A nanobody against RuvA

A phenylalanine on a helix is the landmark of this site on RuvA, a Holliday junction branch migration subunit from Thermodesulfobacteriota. Around it lie leucines, an isoleucine and several polar residues. The binder is a nanobody, numbered sequentially along its chain. Nothing here is measured: the structures are computed, and every effect described is a model's estimate of interface quality.

Target sequence: MLYQLKGIVKEINPPNKLILQTNECIFWEILIPFNLIEILKENFLEKETLFYVVPILRKNEYIEIYGFLDKEERELFIKLNTLSRIGPKLALNLLSIFSPETLRRIILDKRVQELSKVPGIGPKRAEKLYLELKSLFLKPSQKGIILPPEKEILLEEAKSCLMSLGFQSKEVEKVLYQVFEEKDSLDTLIKKALKEFSPKLKEETFKE

Starting nanobody: EVQLVESGGGLVQAGGSLRLSCVASGITISGSYMAWYRQPPGNERDWVATIIYENIAYADSVKGRFTVSRDNAKNTLYLQMNSLEPEDTATYYCWDYGNKIWGQGTLVTVSS

Structure prediction before any mutation:
Amino acid sequence: MLYQLKGIVKEINPPNKLILQTNECIFWEILIPFNLIEILKENFLEKETLFYVVPILRKNEYIEIYGFLDKEERELFIKLNTLSRIGPKLALNLLSIFSPETLRRIILDKRVQELSKVPGIGPKRAEKLYLELKSLFLKPSQKGIILPPEKEILLEEAKSCLMSLGFQSKEVEKVLYQVFEEKDSLDTLIKKALKEFSPKLKEETFKE
Amino acid sequence: EVQLVESGGGLVQAGGSLRLSCVASGITISGSYMAWYRQPPGNERDWVATIIYENIAYADSVKGRFTVSRDNAKNTLYLQMNSLEPEDTATYYCWDYGNKIWGQGTLVTVSS
Repeated sequence: MLYQLKGIVKEINPPNKLILQTNECIFWEILIPFNLIEILKENFLEKETLFYVVPILRKNEYIEIYGFLDKEERELFIKLNTLSRIGPKLALNLLSIFSPETLRRIILDKRVQELSKVPGIGPKRAEKLYLELKSLFLKPSQKGIILPPEKEILLEEAKSCLMSLGFQSKEVEKVLYQVFEEKDSLDTLIKKALKEFSPKLKEETFKE
Repeated sequence: EVQLVESGGGLVQAGGSLRLSCVASGITISGSYMAWYRQPPGNERDWVATIIYENIAYADSVKGRFTVSRDNAKNTLYLQMNSLEPEDTATYYCWDYGNKIWGQGTLVTVSS
């Protein structure tokens, strides 16, 4: 629906709001990562700026618009909000402290204590937050296997393809993580997975 | 350790062009908020430009003459300076907002 807004930064309202004027008469209140406030106030007032936005209905009463300067931040924000213990405010604070790349590395390297840098997160909540974030960045797989996010996208594409062929979601995920190799193309990954699903199908693909 | 190293400064005649480079190590420039500043002789450090992902803001004094760009493969921030004027004479610094780190600077001298 609403994906991006390009406009003039008219007001910066700490700790995490700005007013963006799009077109001639439309002014948007956007909630942004709080690390941007100082930079935008100093250098981007009255400048045209592009925000990637996510509208969220709060309390069935009003819409808040969350905005990011990077598309990857927007997409990660959406994914974070799918997690039951992570609301929009916490997701925004996570992205105020960590870039998507840094957050990913924290999860991959198991640096749980760094999550305490997020406002309102103590050591005990950091452990729970880590488990929630782990589920987002890491698919269920054999112990010790950690995948880069770009490989997560590849696995999701392969999963979608195999499900369209009639295979069940849980078994597709299991098989894909079982056969996946880092250098696999989508085509190679799908062929490997098909070999695992059926002895009859496996025999047919073996001729290729 | 995070380091920023500027280069490309030198002596140039008014109306000329220079391209400054800022090579970063210890950070990935594509995920960083970065800026160019300059310090004229005997003066305070002045803001030149800021880049945050796709958004670039310029100081009014350089707008239209200076262009910021990045080469992510080389982990390098650039400042292309055209139509240089004697008032552009300064030591130019790159700045990383995340780590609050300055480079060592590169001197640009514009003669009339």

That landmark is the target's Phe44, which faces the nanobody's CDR2. Each step mutates the baseline, meaning the best design so far, and is compared with it. Mutated residues always belong to the binder, and the residues they touch belong to RuvA.

Step 1 changes Thr28 to Ser and Tyr33 to Asn in CDR1, Tyr53 to Arg in CDR2, and Tyr97 to Ser in CDR3. Thr28 grazes Glu101, Tyr33 rests on Leu36 and Ile39, Tyr53 lies against Leu69 and Asp70, and Tyr97 touches Ile39 and hydrogen-bonds to Asn43. Predicted binding is much weaker, and the model cannot place the variant reliably. Losing three aromatic rings at once may strip away too much hydrophobic contact.

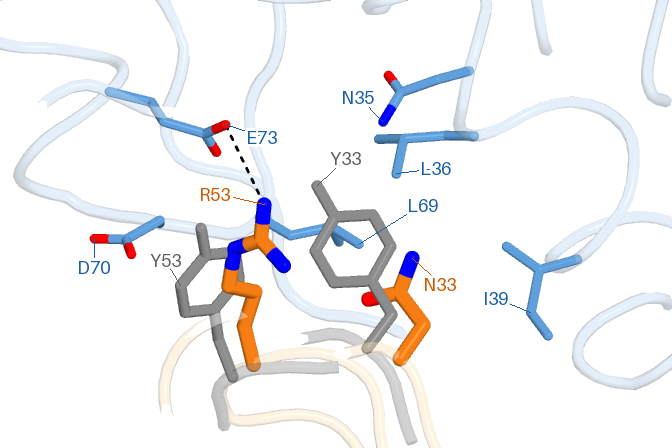
Tyr53 to Arg and Tyr33 to Asn near RuvA's Leu36, Ile39, Leu69 and Asp70, with old side chains gray, new ones orange and target residues blue. In every panel, a dashed line is a polar contact in that particular model; only those that persist from model to model count as bonds in the text.

Step 2 makes Tyr33 to Asp, Tyr53 to Lys, Asn55 to Phe and Tyr97 to Asn. Alongside the same tyrosines, it replaces a CDR2 asparagine that touches Phe44 and Thr49 and hydrogen-bonds to the backbone of Leu50. The result is far weaker predicted binding, with no dependable pose. A charge beside Leu36 and Ile39 could be costly, as could losing the backbone bond.

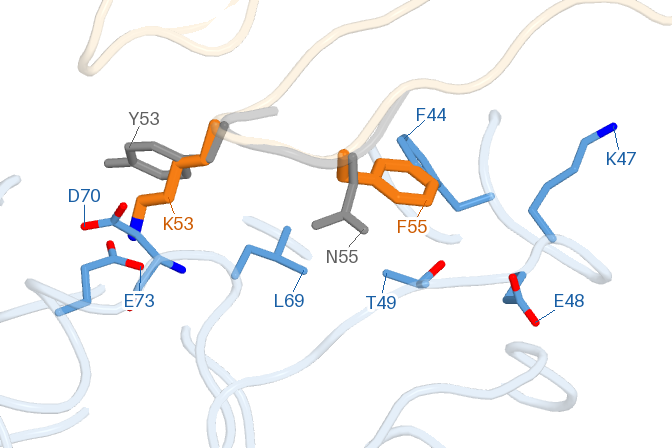
Asn55 to Phe and Tyr53 to Lys, overlaid on the earlier pose near RuvA's Phe44, Thr49, Leu69 and Asp70.

Step 3 pairs Thr28 to Asp with Thr50 to Leu. Thr28 is peripheral, while Thr50 in CDR2 sits against Asn43 and Phe44 and hydrogen-bonds to the former. Predicted binding weakens sharply, leaving the placement uncertain. Leucine is the likelier cause, being bulkier and lacking a hydroxyl, though it is not tested alone.

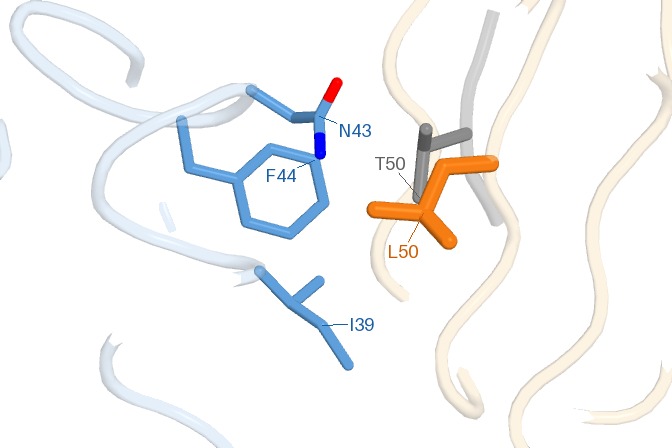
Thr50 to Leu beside RuvA's Ile39, Asn43 and Phe44.

Step 4 tries Tyr33 to Pro and Thr50 to Ala, replacing the ring on Leu36 and Ile39 and the hydroxyl that meets Asn43. Predicted binding is weaker, again without a trustworthy pose. Both smaller side chains probably leave gaps, and proline may also distort CDR1.

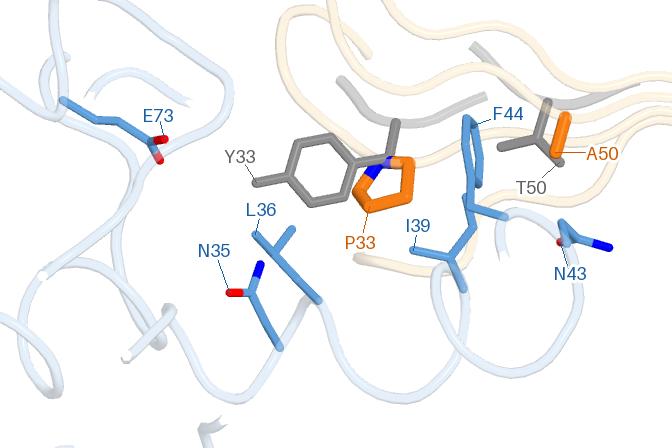
Thr50 to Ala and Tyr33 to Pro near RuvA's Leu36, Ile39, Asn43 and Phe44.

Step 5 combines Ile29 to Val, Gly31 to Ser, Glu54 to Gln and Tyr97 to Asn. The first two, in CDR1, have no lasting target contact. Glu54 in CDR2 hydrogen-bonds to RuvA's Tyr52, and Tyr97 meets Ile39 and Asn43. Predicted binding is stronger, and this becomes the baseline. Gln54 only brushes Leu50, Tyr52 and Leu69, Asn97 retains contact with Ile39, and the binder's Thr50 now reaches Ile39 too. The hydrogen bonds from 54 and 97 are evidently dispensable. Removing a negative charge near the target's Asp70 may help, but no mutation can be credited individually.

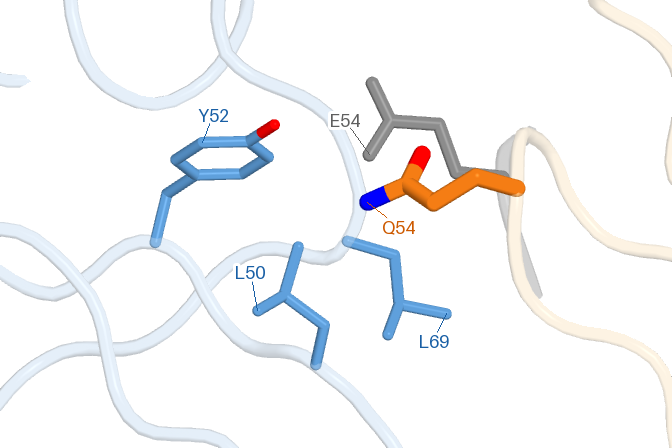
Glu54 to Gln beside RuvA's Leu50, Tyr52 and Leu69.

In step 6 the mutations are Ala57 to Val and Lys100 to Phe. Ala57 in CDR2 nestles against Phe44 and Lys47, whereas Lys100 in CDR3 just reaches Glu38. This pair gives much weaker predicted binding and no settled pose. There may be little room for more than a methyl group at 57.

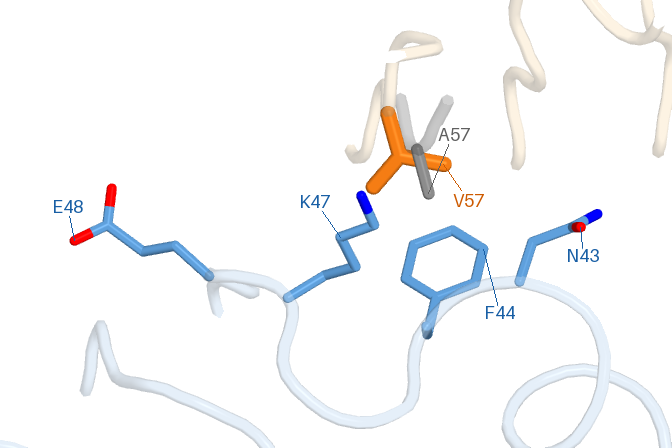
Ala57 to Val near RuvA's Asn43, Phe44 and Lys47.

Step 7 introduces Asn55 to Trp and Lys100 to Tyr, at the backbone bond to Leu50 and the faint contact with Glu38. Predicted binding is far weaker, and the pose is unreliable. Tryptophan probably cannot copy asparagine's fit against the target strand, although the loss of Lys100, shared with step 6, could also matter.

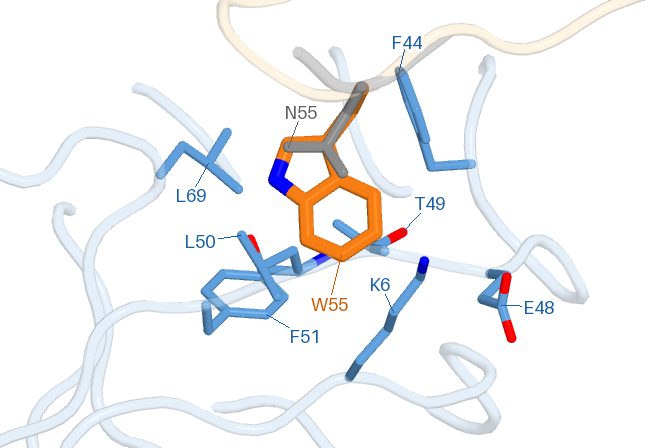
Asn55 to Trp, overlaid on the earlier pose near RuvA's Phe44, Thr49 and Leu50.

Step 8 changes Met34 to Leu and Asn97 to Asp. Met34 in CDR1 makes no steady contact with the target, and Asn97 touches Ile39. Stronger predicted binding makes this the baseline. Leu34 stays out of the interface and Asp97 still touches Ile39, so the contacts do not explain the gain.

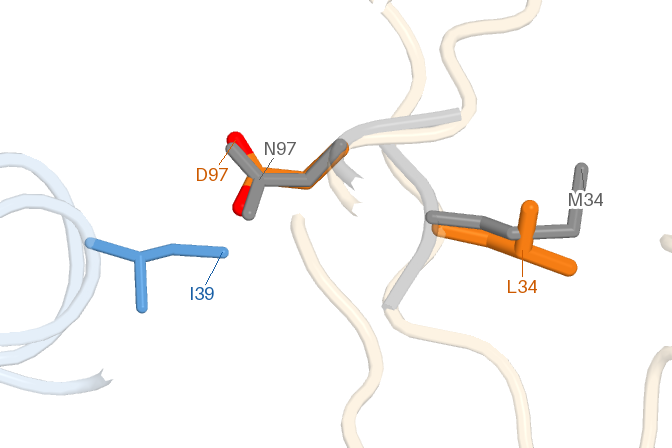
Asn97 to Asp and Met34 to Leu, with RuvA's Ile39.

Step 9 makes Thr50 to Trp, Ile52 to Val and Asn55 to Gln. All three original residues touch Phe44, with Thr50 also bonding to Asn43, Ile52 reaching Ile39 and Leu69, and Asn55 bonding to Leu50. Predicted binding becomes much weaker, and no clear pose emerges. Tryptophan may crowd the helix, and glutamine's extra carbon may carry its amide past the backbone partner.

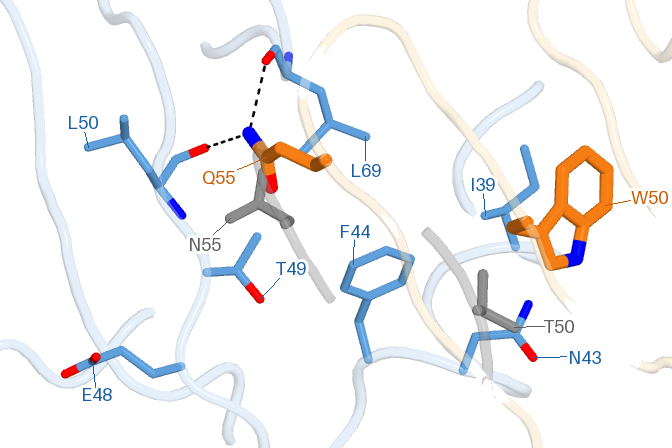
Asn55 to Gln and Thr50 to Trp near RuvA's Asn43, Phe44, Thr49 and Leu50.

Step 10 pairs Thr50 to Ser with Tyr53 to Thr. Thr50 here contacts Ile39, Asn43 and Phe44, and Tyr53 covers Leu69 and Asp70. The variant's predicted binding is far weaker. Ser50 keeps the hydrogen bond to Asn43 and touches Phe44, but no longer packs against Ile39 or Asn43. Thr53 holds both its neighbours and adds a bond to the Leu69 backbone. Hydrogen bonds apparently cannot make up for lost side-chain bulk at one or both positions.

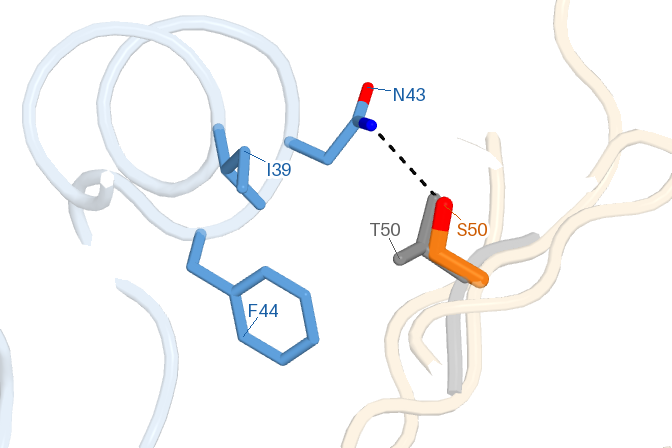
Thr50 to Ser beside RuvA's Ile39, Asn43 and Phe44.

Step 11 tries Ile52 to Val and Tyr53 to Phe, where Ile52 spans Ile39, Phe44 and Leu69, and Tyr53 meets Leu69 and Asp70. Predicted binding is essentially unchanged, so the baseline stays. Val52 loses Ile39, while Phe53 keeps the tyrosine's contacts. The hydroxyl at 53 seems unnecessary, and valine's tolerance here points to the other mutations in step 9.

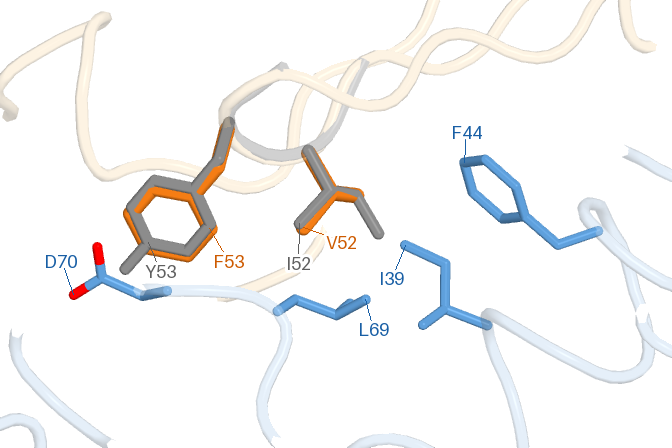
Ile52 to Val and Tyr53 to Phe near RuvA's Ile39, Phe44, Leu69 and Asp70.

Step 12 makes Ile52 to Leu, Tyr53 to Arg and Asp97 to Phe, at those same CDR2 positions and the CDR3 contact with Ile39. Predicted binding comes out stronger, and all three enter the baseline. Leu52 keeps isoleucine's partners, Arg53 lies along Leu69 and forms a salt bridge with Asp70, and Phe97 rests on Ile39. The binder's Tyr33 also gains Leu69. Charge pairing and better hydrophobic cover are plausible contributors, though their shares are unknown. Arg53 also appeared in step 1, which suggests that loss came from its companions.

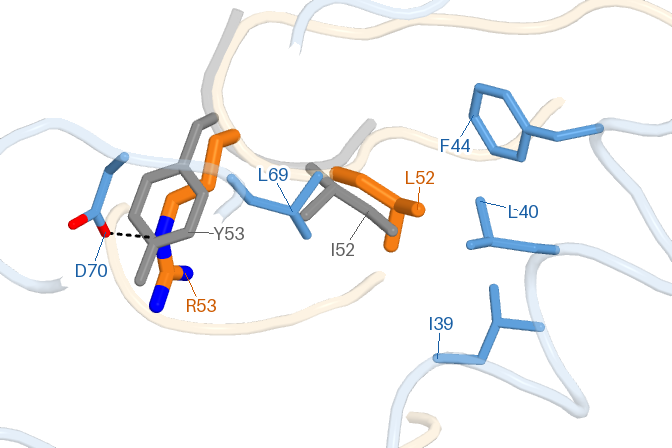
Ile52 to Leu and Tyr53 to Arg near RuvA's Ile39, Phe44, Leu69 and Asp70.

Step 13 combines Thr28 to Ser, Gln54 to Asp and Ile56 to Pro. In this baseline Thr28 has no steady partner, Gln54 hydrogen-bonds to the Leu69 backbone, and Ile56 in CDR2 skims Phe44. Predicted binding holds about level, and the mutations are not kept. Asp54 loses contact, Pro56 still skims Phe44, and packing lapses between Arg53 and Asp70 and between Asn55 and Phe44. Meanwhile the binder's Phe97 and Lys100 engage Glu38, the latter through a salt bridge, perhaps offsetting those losses.

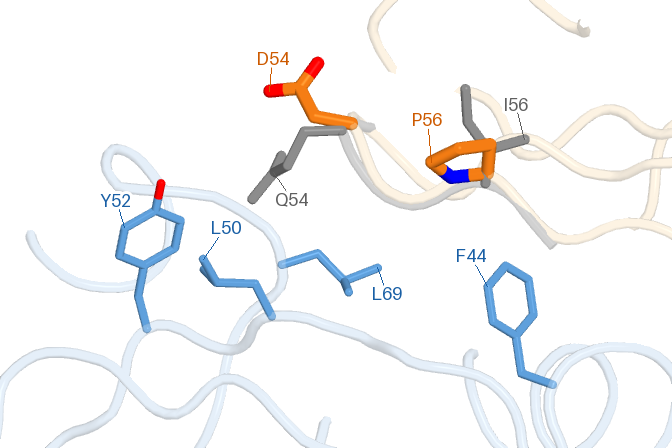
Gln54 to Asp and Ile56 to Pro near RuvA's Phe44, Leu50, Tyr52 and Leu69.

Step 14 changes Asn55 to Phe and Ile56 to Met, replacing the amide bonded to Leu50 and its neighbour at the edge of Phe44. Much weaker predicted binding follows, with no credible pose. Since 56 has just tolerated proline, the likelier cause is a ring at 55 that cannot hydrogen-bond to the backbone.

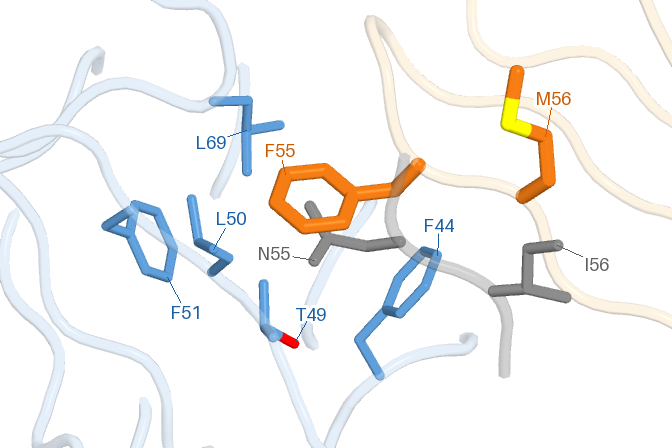
Asn55 to Phe and Ile56 to Met near RuvA's Phe44, Thr49 and Leu50.

Step 15 makes Tyr33 to Leu, Leu52 to Arg and Phe97 to Leu. All three originals touch Ile39, with Tyr33 also covering Leu36 and Leu69, and Leu52 meeting Phe44 and Leu69. Predicted binding is far weaker, and the placement is unresolved. Arginine would probably bury a charge among hydrophobic residues, and leucine at 33 may cover less than a ring does.

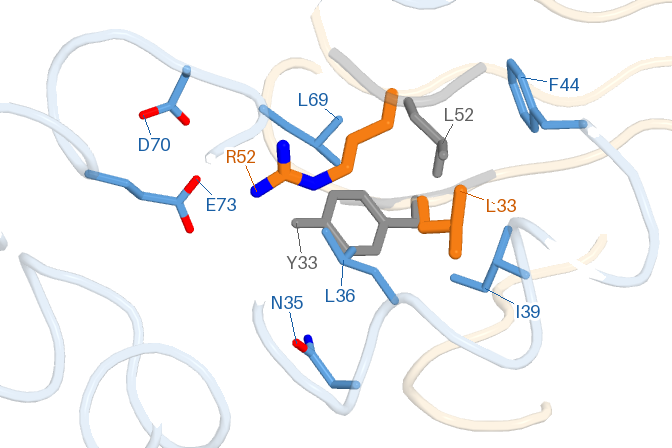
Leu52 to Arg and Tyr33 to Leu, overlaid on the earlier pose near RuvA's Leu36, Ile39, Phe44 and Leu69.

Step 16 pairs Tyr33 to Trp with Tyr58 to Val. Tyr33 contacts Leu36, Ile39 and Leu69, and Tyr58 in CDR2 hydrogen-bonds through its backbone to Lys47. There is little change in predicted binding, and the baseline stands. Trp33 trades Leu69 for Asn35, and Val58 keeps the backbone bond. The binder's Tyr37 bonds to Asn43 and Lys100 pairs with Glu38, while Arg53 loses its packing against Asp70. Another large aromatic appears to serve at 33.

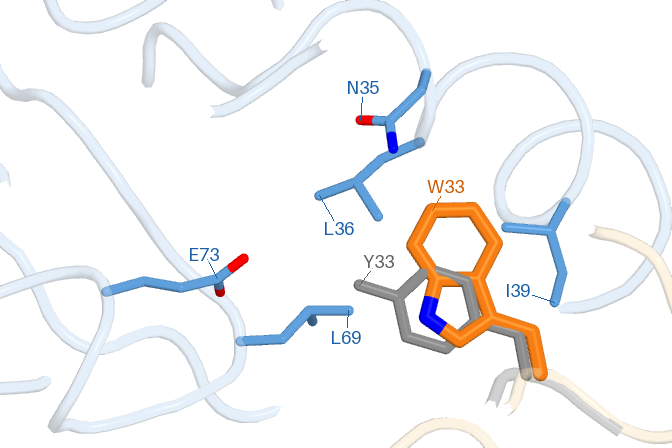
Tyr33 to Trp near RuvA's Asn35, Leu36, Ile39 and Leu69.

Step 17 makes Thr50 to Val, Arg53 to Met, Asn55 to Ser and Ala57 to Phe. The originals supply the bond to Asn43, the salt bridge to Asp70, the bond to Leu50 and a close fit against Phe44 and Lys47, respectively. Predicted binding is much weaker, without a reliable pose. Lost polar contacts and crowding at 57 could each be responsible.

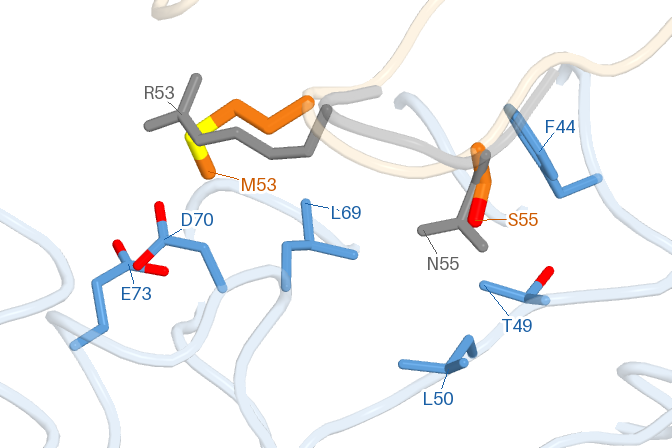
Arg53 to Met and Asn55 to Ser, overlaid on the earlier pose near RuvA's Phe44, Leu50, Leu69 and Asp70.

The best design overall is that of step 12. It carries Ile29 to Val, Gly31 to Ser, Met34 to Leu, Ile52 to Leu, Tyr53 to Arg, Glu54 to Gln and Tyr97 to Phe. Its predicted binding is far stronger than the starting nanobody's, and its interface is modelled with confidence.

Final nanobody: EVQLVESGGGLVQAGGSLRLSCVASGITVSSSYLAWYRQPPGNERDWVATILRQNIAYADSVKGRFTVSRDNAKNTLYLQMNSLEPEDTATYYCWDFGNKIWGQGTLVTVSS

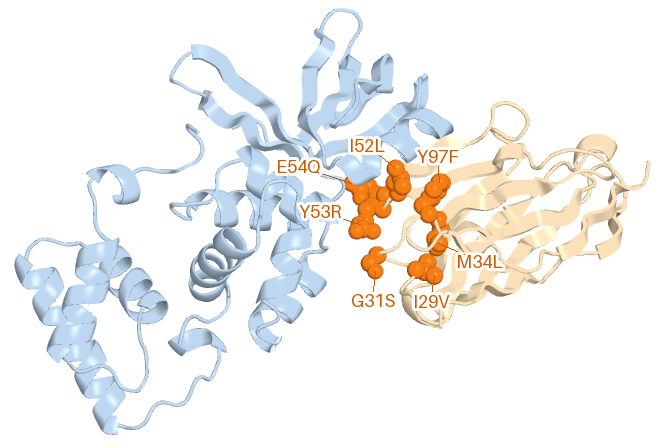
The final complex, with RuvA pale blue, the nanobody pale orange and side chains that differ from the start as orange spheres.

The predictions favor a binder that covers RuvA's Leu36, Ile39, Phe44 and Leu69 with a large aromatic at 33 and an aliphatic residue at 52. Around that core they favor Thr50 against the target's Asn43, Asn55 against the Leu50 backbone, and a small Ala57 beside Phe44. Every variant altering one of those three has weaker predicted binding, though always alongside other mutations. At 53, arginine can pair with Asp70, and an aromatic ring also serves. The framework's Trp47 against Asn43 and Asp60 paired with Lys47 complete the interface but are untested. Positions 54, 56, 58 and 97 appear more forgiving. The predictions argue against a charge at 52, a non-aromatic residue at 33, extra bulk at 57, and even conservative substitutions at 50 or 55.